# Antibody substitutions against a Brevundimonas nucleotidyltransferase family protein

The target is a nucleotidyltransferase family protein from Brevundimonas, possibly a single domain of it: MAATLTRPLLRDQALTRLRDLESRLRQMGIVSLFLFGSTARDEAGPDSDVDLFGDLDPERHFGFAYFGLSGEIGDLIGQKVDFMSRESLHPMLKDRIIASGVRVF

The starting antibody Fv, numbered sequentially along each chain, is: VH: QVQLQQPGADLVRPGVSVKLSCKASGYTFTWHWMNWVKQRPGQGLEWIGMIDPSGSDIRLSQKFKDKATLTVDKSSSTAYMQLSSPTSEDSAVYYCARLDALRPAFLYWGQGTLVTVSA VL: DIVLTQSPASLTVSLGQRATISCRASKSLLIGGNNLLEWYQQKPGQPPKLLIYRASRLESGIPARFSGSGSRTDFTLTINPVEADDVATYYCQQSLELPVTFGGGTKLEIK

Modelled complex:
């Protein structure tokens, strides 16, 4: 059999998995979470990440740990994730990303 | 279980680039940054940098910007670090390591590759 | 870059006694109620092994005779009681910012 491609998640599948994890993700210090990008539009291809942005608990700084958040969320939902804090969104894209975000919690 | 496999040793002539490997298993390779750490004999640990194995994002310590080049081969779940223009200062054990975000800390380490740059 | 200074560079203790290792940071590691300082044990020929994270949290599987304390810039690893298996070099690491930096190490030996 040729290499098996990972099937992208539908928007509602991604939302369901992420919402089921709300308490775990809040315990990690994520206080708000939004889905955006191709998954949010049901346009994800085989190589698409699940694009997320959110707010981090201001009483907790992640420091170096910030670079591990995407992988941890990905392991929990079973899909490649690209997580960005709201403040790390690219300035030229930030308003569009925020406007297009689908609230997870 | 997460495993990071490295060759035990590499003998290198001065000035001849060397490419070190770290083969990952037990997790989804492309979902986690891979880190590299240098340890000279009898000395401490220095973080070299890290690569997102999707192949597009690299963060290097300023000290190593002109010394180390990080790459990956996604199909073999292998991370690489190339040392350019090796000198005796580059003789060290080189580890690959993966971050656990919840600690945070390097929870998973390779066994290290001893690089010896001959005079 | 954040500099971590460990002391002493080497330490010799008798079995059953207390060992105390210091790590001092060049800037506060306290952010949002967390001290982003880790402790590792390294035995010869092995990679480092995580002992303590966030200054005081004991990693799973590590004996309770290891403990971490301190805040902001001054941190301590305590081994009490010291056992033969504890012969190793110990490193602190800050996880606050890039580049990640380590202390110079403390070698523990048994008398």
């Amino acid at each position: 059999m040729a290499a098996t491609l990972t099937r992208p998640l539908l928007r509602d599948q991604a939302l369901t998995r992420l919402r089921d994890l709300e308490s775990r993700l809040r315990q990690m210090g994520i206080v708000s979470l939004f889905l955006f990008g191709s998954t949010a539009r049901d346009e994800a291809g085989p190589d698409s990440d699940v694009d997320l942005f959110g707010d981090l608990d201001p009483e907790r700084h992640f420091g170096f740990a910030y670079f591990g958040l995407s992988g941890e969320i990905g392991d929990l939902i079973g899909q490649k994730v690209d997580f960005m804090s709201r403040e790390s969104l690219h300035p030229m894209l930030k308003d569009r990303i925020i406007a297009s975000g689908v609230r997870v919690f | 279980q997460v495993q990071l496999q490295q060759p035990g040793a590499d003998l290198v002539r001065p000035g001849v680039s060397v490419k070190l490997s770290c083969k990952a298993s037990g997790y989804t390779f492309t979902w986690h940054w891979m880190n590299w750490v240098k340890q000279r004999p009898g000395q401490g640990l220095e973080w070299i940098g890290m690569i997102d194995p999707s192949g597009s994002d690299i963060r290097l310590s300023q000290k190593f910007k002109d010394k180390a080049t990080l790459t990956v081969d996604k199909s073999s779940s292998t991370a690489y670090m190339q040392l350019s223009s090796p000198t005796s200062e580059d003789s060290a054990v080189y580890y690959c390591a993966r971050l656990d975000a919840l600690r945070p800390a390097f929870l998973y380490w390779g066994q290290g590759t001893l690089v010896t740059v001959s005079a | 870059d954040i500099v971590l200074t460990q002391s002493p560079a080497s330490l010799t203790v008798s079995l059953g006694q207390r060992a105390t290792i210091s790590c001092r940071a060049s800037k506060s590691l306290l952010i949002g109620g967390n001290n982003l300082l880790e402790w590792y044990q390294q035995k010869p020929g092995q990679p480092p092994k995580l002992l303590i994270y966030r200054a005081s949290r004991l990693e799973s599987g590590i004996p309770a005779r290891f403990s971490g304390s301190g805040s902001r810039t001054d941190f301590t690893l305590t081994i009490n009681p010291v056992e033969a298996d504890d012969v190793a070099t110990y490193y602190c690491q800050q996880s606050l910012e890039l580049p990640v930096t380590f202390g110079g190490g403390t070698k523990l030996e048994i008398k």

All structures and binding outcomes described here come from computational prediction rather than measurement.

## Step 1: light-chain I31K and G33R

Both substitutions lie in CDR-L1, where Ile31 rests against target His61 and Gly33 grazes target Glu59. Together they are predicted to boost binding, and the variant becomes the reference, the best design so far on which later steps build.

Lys31 keeps the His61 contact and Arg33 still only brushes Glu59, while heavy-chain Pro104 loses its packing with target Ala65. Positive charge near Glu59 may help, although the contacts do not clearly explain the gain.

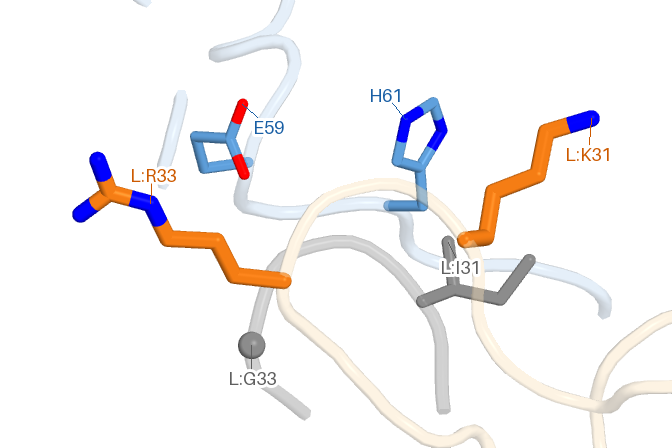
Light-chain I31K and G33R beside target Glu59 and His61, with old side chains in gray, new ones in orange and target residues in blue. Each close-up shows one of several predicted models, with close polar atoms joined by dashes; the description keeps to bonds found in a majority of the models.

## Step 2: heavy-chain W33S

Trp33 of CDR-H1 lies against Phe67 in a target helix. Replacing it with serine is predicted to be severely damaging, and the reference stands.

The variant cannot be placed reliably on the target. Serine is probably too small to replace the broad indole surface that covers Phe67.

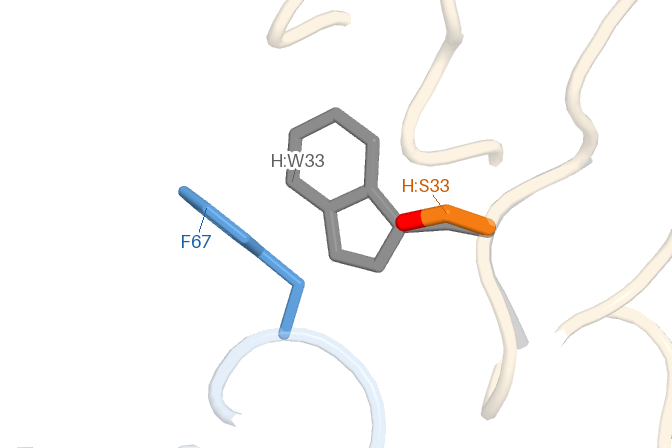
Heavy-chain W33S near target Phe67, with the variant superimposed on the earlier design's pose.

## Step 3: heavy-chain R98N

Arg98, at the base of CDR-H3, makes only marginal contact with target Glu72. With asparagine here, the modelled interface deteriorates sharply, so arginine stays.

No dependable binding mode emerges. So faint a contact hardly accounts for the loss, but arginine may offset nearby negative charge or support the loop's shape.

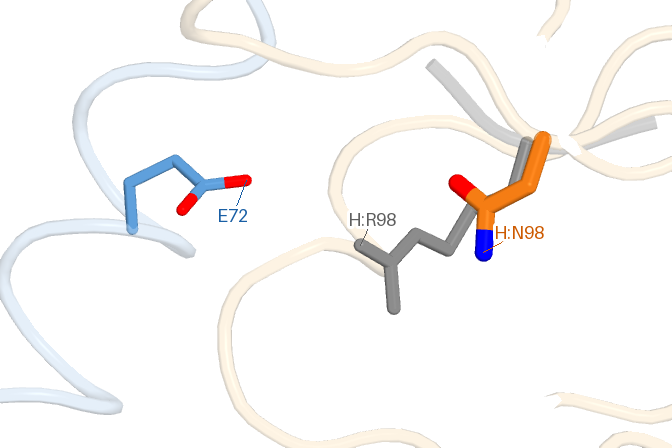
Heavy-chain R98N near target Glu72, with the variant overlaid on the earlier design's pose.

## Step 4: heavy-chain H32Y and light-chain L36T

Heavy-chain His32 sits against target Gly71 and hydrogen-bonds to Asp75, while light-chain Leu36 contacts target His61. The pair is predicted to diminish binding greatly and is discarded.

The variant's placement is uncertain. Tyrosine may be unable to reproduce the bond to Asp75, or threonine may fall short of His61; the two effects cannot be separated.

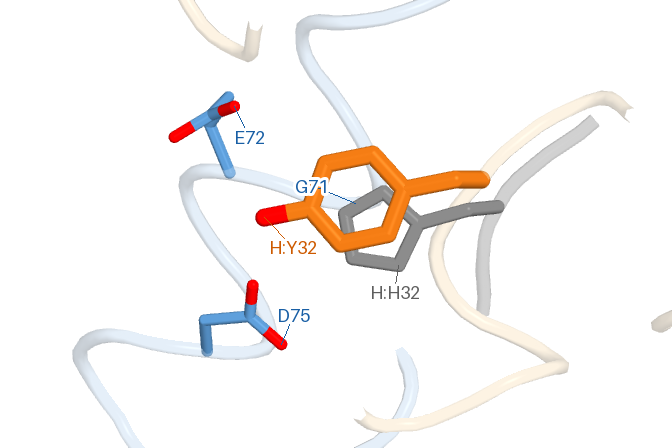
Heavy-chain H32Y near target Gly71, Glu72 and Asp75, with the variant overlaid on the earlier design's pose.

## Step 5: heavy-chain W31F and A101I

Trp31 of CDR-H1 covers target Gly74, Asp75, Gly78, Gln79 and Lys80, where a helix gives way to a loop. Ala101 of CDR-H3 meets target Gly68, Leu69 and Glu72. The combination is predicted to be tolerated, without a gain, and the reference is unchanged.

Phe31 covers the same patch, suggesting that a smaller aromatic ring can serve. Ile101 trades Gly68 for target Phe62. Elsewhere, heavy-chain Asp52 forms a salt bridge with target Lys80, and Pro104 regains Ala65.

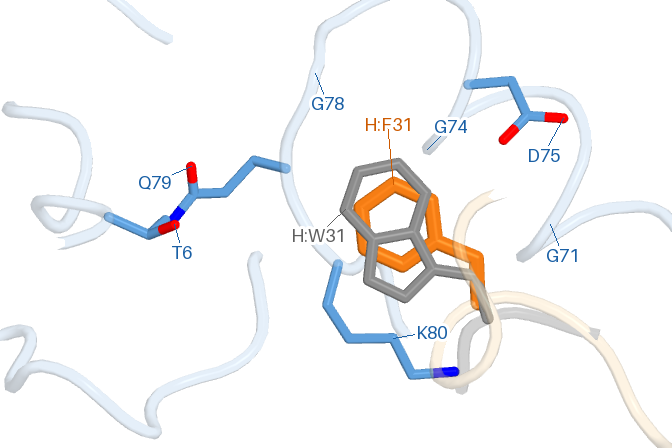
Heavy-chain W31F with target Thr6, Gly71, Gly74, Asp75, Gly78, Gln79 and Lys80.

## Step 6: heavy-chain P104A and light-chain S95L

Pro104 of CDR-H3 lightly touches target Phe62 and Ala65, and Ser95 of CDR-L3 shares a backbone hydrogen bond with target Phe64. The modelled interface deteriorates severely, and neither substitution is kept.

The antibody adopts a different pose, in which Ala104 contacts target His90 and Leu95 hydrogen-bonds to it through the backbone. Leucine may crowd the original site around Phe64, though an effect of alanine cannot be excluded.

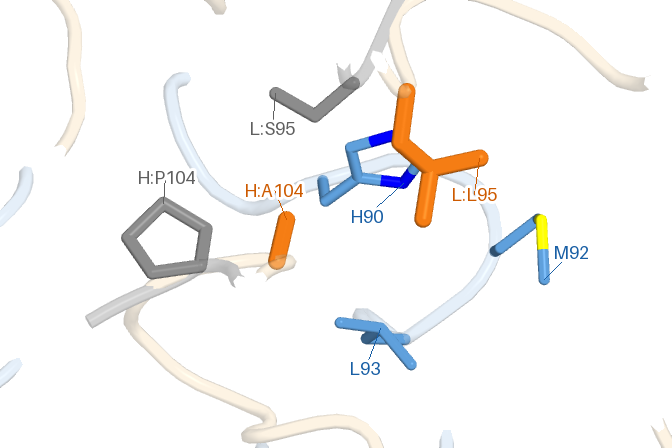
Light-chain S95L and heavy-chain P104A near target His90, Met92 and Leu93, with the earlier binder superimposed on the variant's pose.

## Step 7: heavy-chain P104D

Pro104, with its slight contacts to target Phe62 and Ala65, now changes alone. Aspartate is predicted to be advantageous, and this variant becomes the reference.

Asp104 forms a salt bridge with target Arg60 and settles against Ala65. Arg60 also lies near light-chain Arg54, so an acidic side chain plausibly relieves a concentration of positive charge.

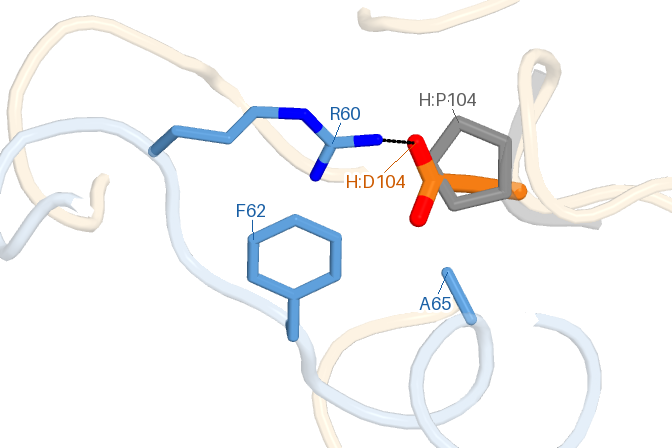
Heavy-chain P104D with target Arg60, Phe62 and Ala65.

## Step 8: heavy-chain H32Q and light-chain L96T

Heavy-chain His32 contacts target Gly71 and hydrogen-bonds to Asp75, and Leu96 of CDR-L3 leans on target His61. Changing both is predicted to be highly damaging, and the reference is retained.

No trustworthy pose is obtained. Glutamine may be a poorer partner for Asp75, or the branched threonine may disturb CDR-L3. Both failed replacements of His32 have come with a second substitution, so its own role remains unresolved.

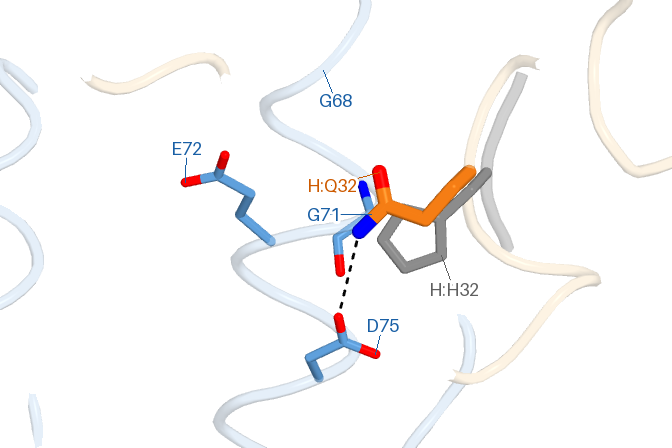
Heavy-chain H32Q with target Gly68, Gly71, Glu72 and Asp75.

## Step 9: light-chain G32L

Gly32 of CDR-L1 skims Pro58 and Glu59 in a target loop. Leucine here is predicted to diminish binding markedly, so glycine remains.

Leu32 lies against Pro58, Glu59 and Arg60, but neighbouring light-chain Arg33 loses a backbone hydrogen bond to Glu59 that it makes in the reference. Glycine probably permits a close approach between the two backbones that is worth more than the added packing.

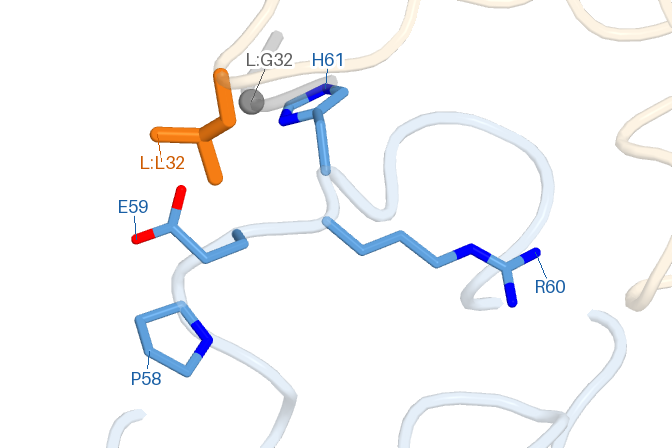
Light-chain G32L with target Pro58, Glu59, Arg60 and His61.

## Step 10: heavy-chain W31T and W33L

Trp31 spans the target patch from Gly74 to Lys80, while Trp33 lies against target Phe67 and hydrogen-bonds to its backbone. Without these rings the modelled interface deteriorates drastically, and both tryptophans stay.

The variant finds no convincing placement. Leucine is hydrophobic but has no side-chain hydrogen-bond donor, and threonine offers little flat surface. The result agrees with W33S, although either substitution could be responsible.

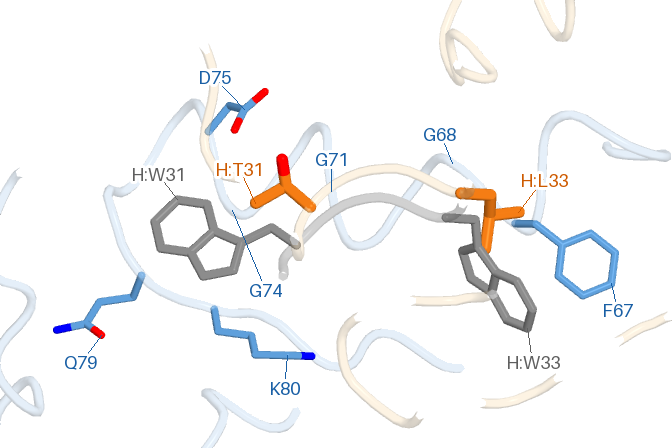
Heavy-chain W31T and W33L near target Phe67, Gly68, Gly71, Gly74, Asp75, Gln79 and Lys80, with the variant overlaid on the earlier design's pose.

## Step 11: heavy-chain A101H

In the reference, Ala101 fits against Gly68 on the target helix. Histidine is predicted to be very damaging and is not adopted.

His101 reaches target Met28, Leu69 and Glu72 as well as Gly68, while heavy-chain Leu102 loses Met28. The rigid, polar ring appears to displace its neighbour from a hydrophobic contact.

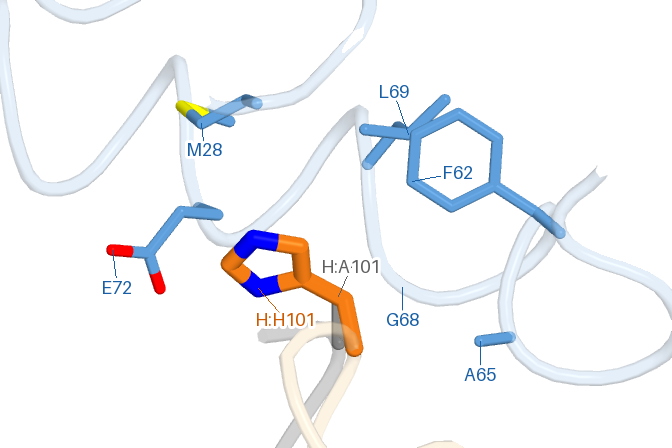
Heavy-chain A101H with target Met28, Phe62, Ala65, Gly68, Leu69 and Glu72.

## Step 12: heavy-chain D100N and light-chain L98A

Asp100 of CDR-H3 sits close to the similarly charged target Glu72, and Leu98 of CDR-L3 contacts target Phe64 and Phe67. The modelled interface improves, and both substitutions enter the reference.

Asn100 only brushes Glu72, which gains a salt bridge with heavy-chain Arg98 and a hydrogen bond with the backbone of heavy-chain Ala101. Ala98 keeps Phe64 but gives up Phe67, and heavy-chain framework Trp47 now reaches Phe64. Relief of repulsion and closer seating of Phe64 are both plausible causes, and neither is isolated.

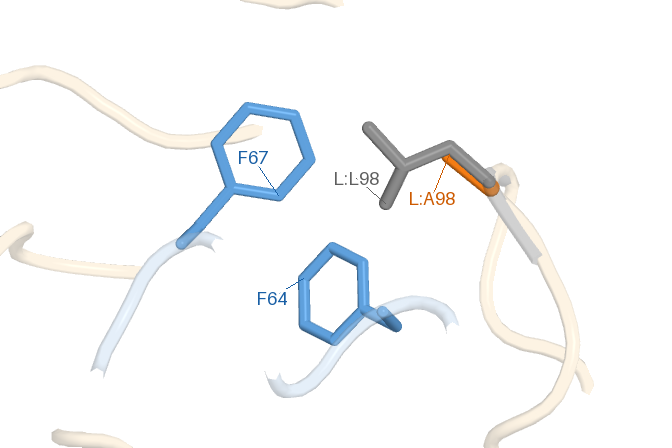
Light-chain L98A with target Phe64 and Phe67.

## Step 13: heavy-chain H32R

His32, which touches target Gly71 and hydrogen-bonds to Asp75, is here replaced on its own. Arginine leaves predicted binding essentially unchanged, and the reference keeps histidine.

Arg32 forms salt bridges with Glu72 and Asp75 and hydrogen-bonds to the Gly71 backbone, while heavy-chain Leu102 gains contact with Glu72. However, heavy-chain Arg98 loses its bridge to Glu72 and Trp31 loses Asp75. The new interactions seem to replace existing ones rather than add to them.

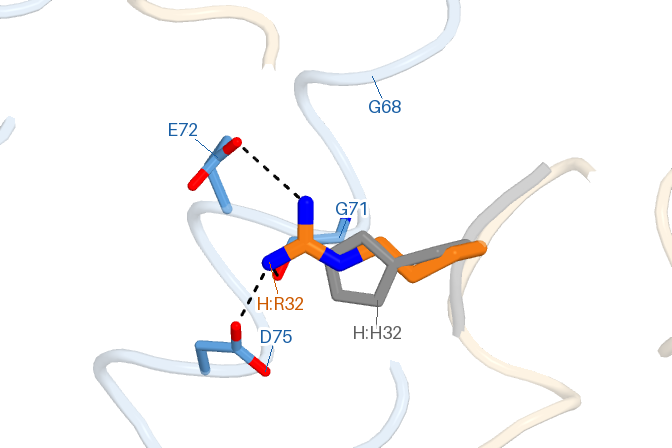
Heavy-chain H32R with target Gly68, Gly71, Glu72 and Asp75.

## Step 14: heavy-chain A101I

Ala101 now nestles among target Ala65, Gly68, Leu69 and Glu72, with a backbone hydrogen bond to Glu72. Isoleucine is predicted to diminish binding, and alanine is retained.

Ile101 loses Ala65, and its backbone bonds to target Arg60 instead. The bridge from heavy-chain Arg98 to Glu72 disappears, as do hydrogen bonds from light-chain Arg33 and Asn34 to target Glu59. Isoleucine was tolerated alongside W31F in step 5, so its cost appears to depend on context, perhaps because the fit is now closer.

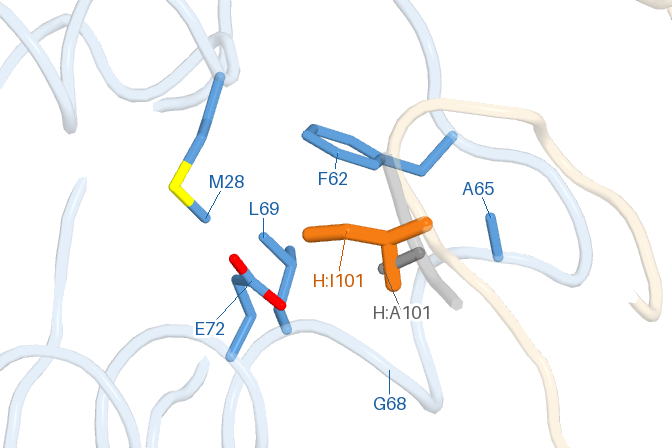
Heavy-chain A101I with target Met28, Phe62, Ala65, Gly68, Leu69 and Glu72.

## Step 15: light-chain R33K and L36H

Arg33 holds target Glu59 through a salt bridge and backbone hydrogen bonds, while Leu36 rests on target His61. The pair is predicted to be tolerated but brings no advantage, so it is not carried forward.

Lys33 keeps the bond between backbones but loses the salt bridge. His36 hydrogen-bonds to the side chain and backbone of His61 and touches target Phe62, and light-chain Asn34 shifts its bond from Glu59 to His61. Gains at His61 may balance losses at Glu59.

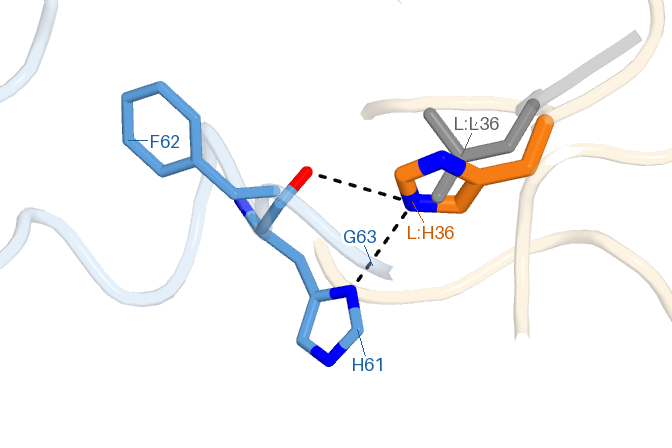
Light-chain L36H with target His61, Phe62 and Gly63.

## Step 16: light-chain R54L and L96G

Arg54 of CDR-L2 lies against target Arg60 despite their like charges, and Leu96 shares a backbone hydrogen bond with target Phe64. The modelled interface deteriorates, and the reference stands.

Leu54 makes no lasting target contact, and Gly96 merely grazes target Gly63. Light-chain Ala98 loses Phe64 and Arg33 loses a hydrogen bond to Glu59, although heavy-chain Asn100 and Asp104 gain bonds to target Glu72 and Ala65, respectively. Lost packing at Arg60 or a more flexible CDR-L3 may outweigh the removal of repulsion.

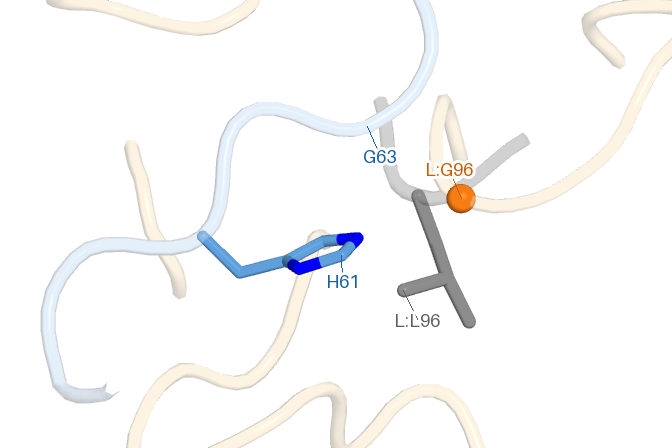
Light-chain L96G with target His61 and Gly63.

## Step 17: light-chain L96F

Leu96, whose backbone bonds to target Phe64, is exchanged for an aromatic residue. The modelled interface holds roughly steady, and leucine stays.

Phe96 only lightly touches target Gly63 and Phe64, no longer making the bond, and light-chain Arg33 loses a hydrogen bond to Glu59. These losses are evidently affordable. A large hydrophobic residue may support the loop better than threonine or glycine, though both were tested only in pairs.

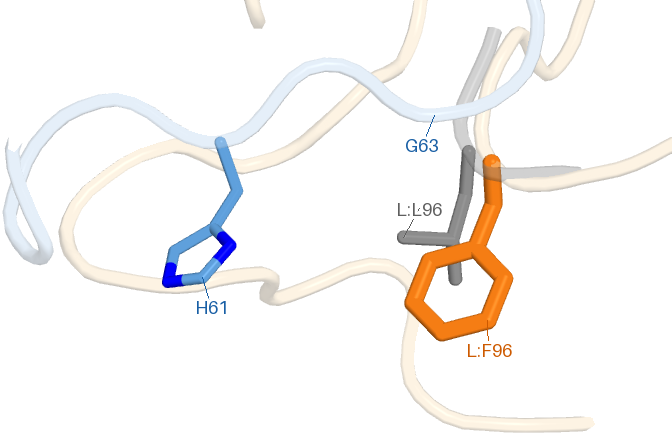
Light-chain L96F with target His61 and Gly63.

## The final design and what the target wants

The best design is the reference from step 12, carrying heavy-chain D100N and P104D with light-chain I31K, G33R and L98A. It has a confidently modelled interface and is predicted to bind far better than the starting antibody.

Its sequence is: VH: QVQLQQPGADLVRPGVSVKLSCKASGYTFTWHWMNWVKQRPGQGLEWIGMIDPSGSDIRLSQKFKDKATLTVDKSSSTAYMQLSSPTSEDSAVYYCARLNALRDAFLYWGQGTLVTVSA VL: DIVLTQSPASLTVSLGQRATISCRASKSLLKGRNNLLEWYQQKPGQPPKLLIYRASRLESGIPARFSGSGSRTDFTLTINPVEADDVATYYCQQSLEAPVTFGGGTKLEIK

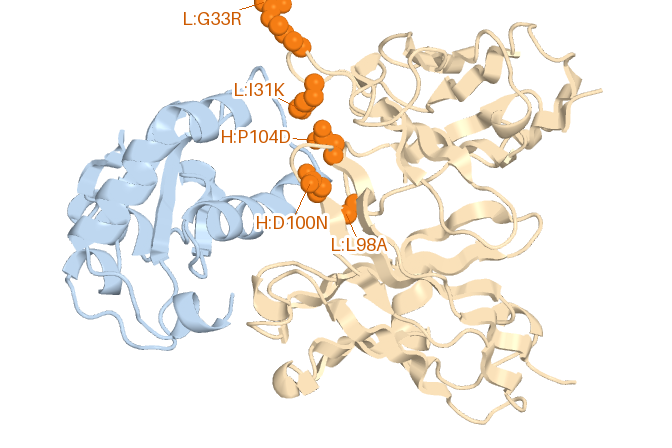
The final complex, with the target in pale blue, the binder in pale orange and side chains that differ from the start as orange spheres.

The predictions favor a hydrophobic cradle for target Phe64, formed by heavy-chain Trp47, Met50, Leu99 and Phe106 with light-chain Ala98 and Val100, and supported by backbone bonds from light-chain Ser95 and Leu96. They also favor tryptophan at heavy-chain position 33 against target Phe67, and an aromatic ring at heavy-chain position 31 over the patch from Gly74 to Lys80.

Around this core, the predictions favor complementary charge. Heavy-chain Asp104 pairs with target Arg60, and a basic residue at light-chain position 33 faces Glu59. Target Glu72 is best served by heavy-chain Arg98 with a neutral residue at position 100, and Asp75 by histidine or arginine at heavy-chain position 32.

The changes to avoid are removal of heavy-chain Trp33 or Arg98, and added bulk at light-chain Gly32 or heavy-chain Ala101. At these small residues, extra contacts are predicted to cost the interactions of their neighbours.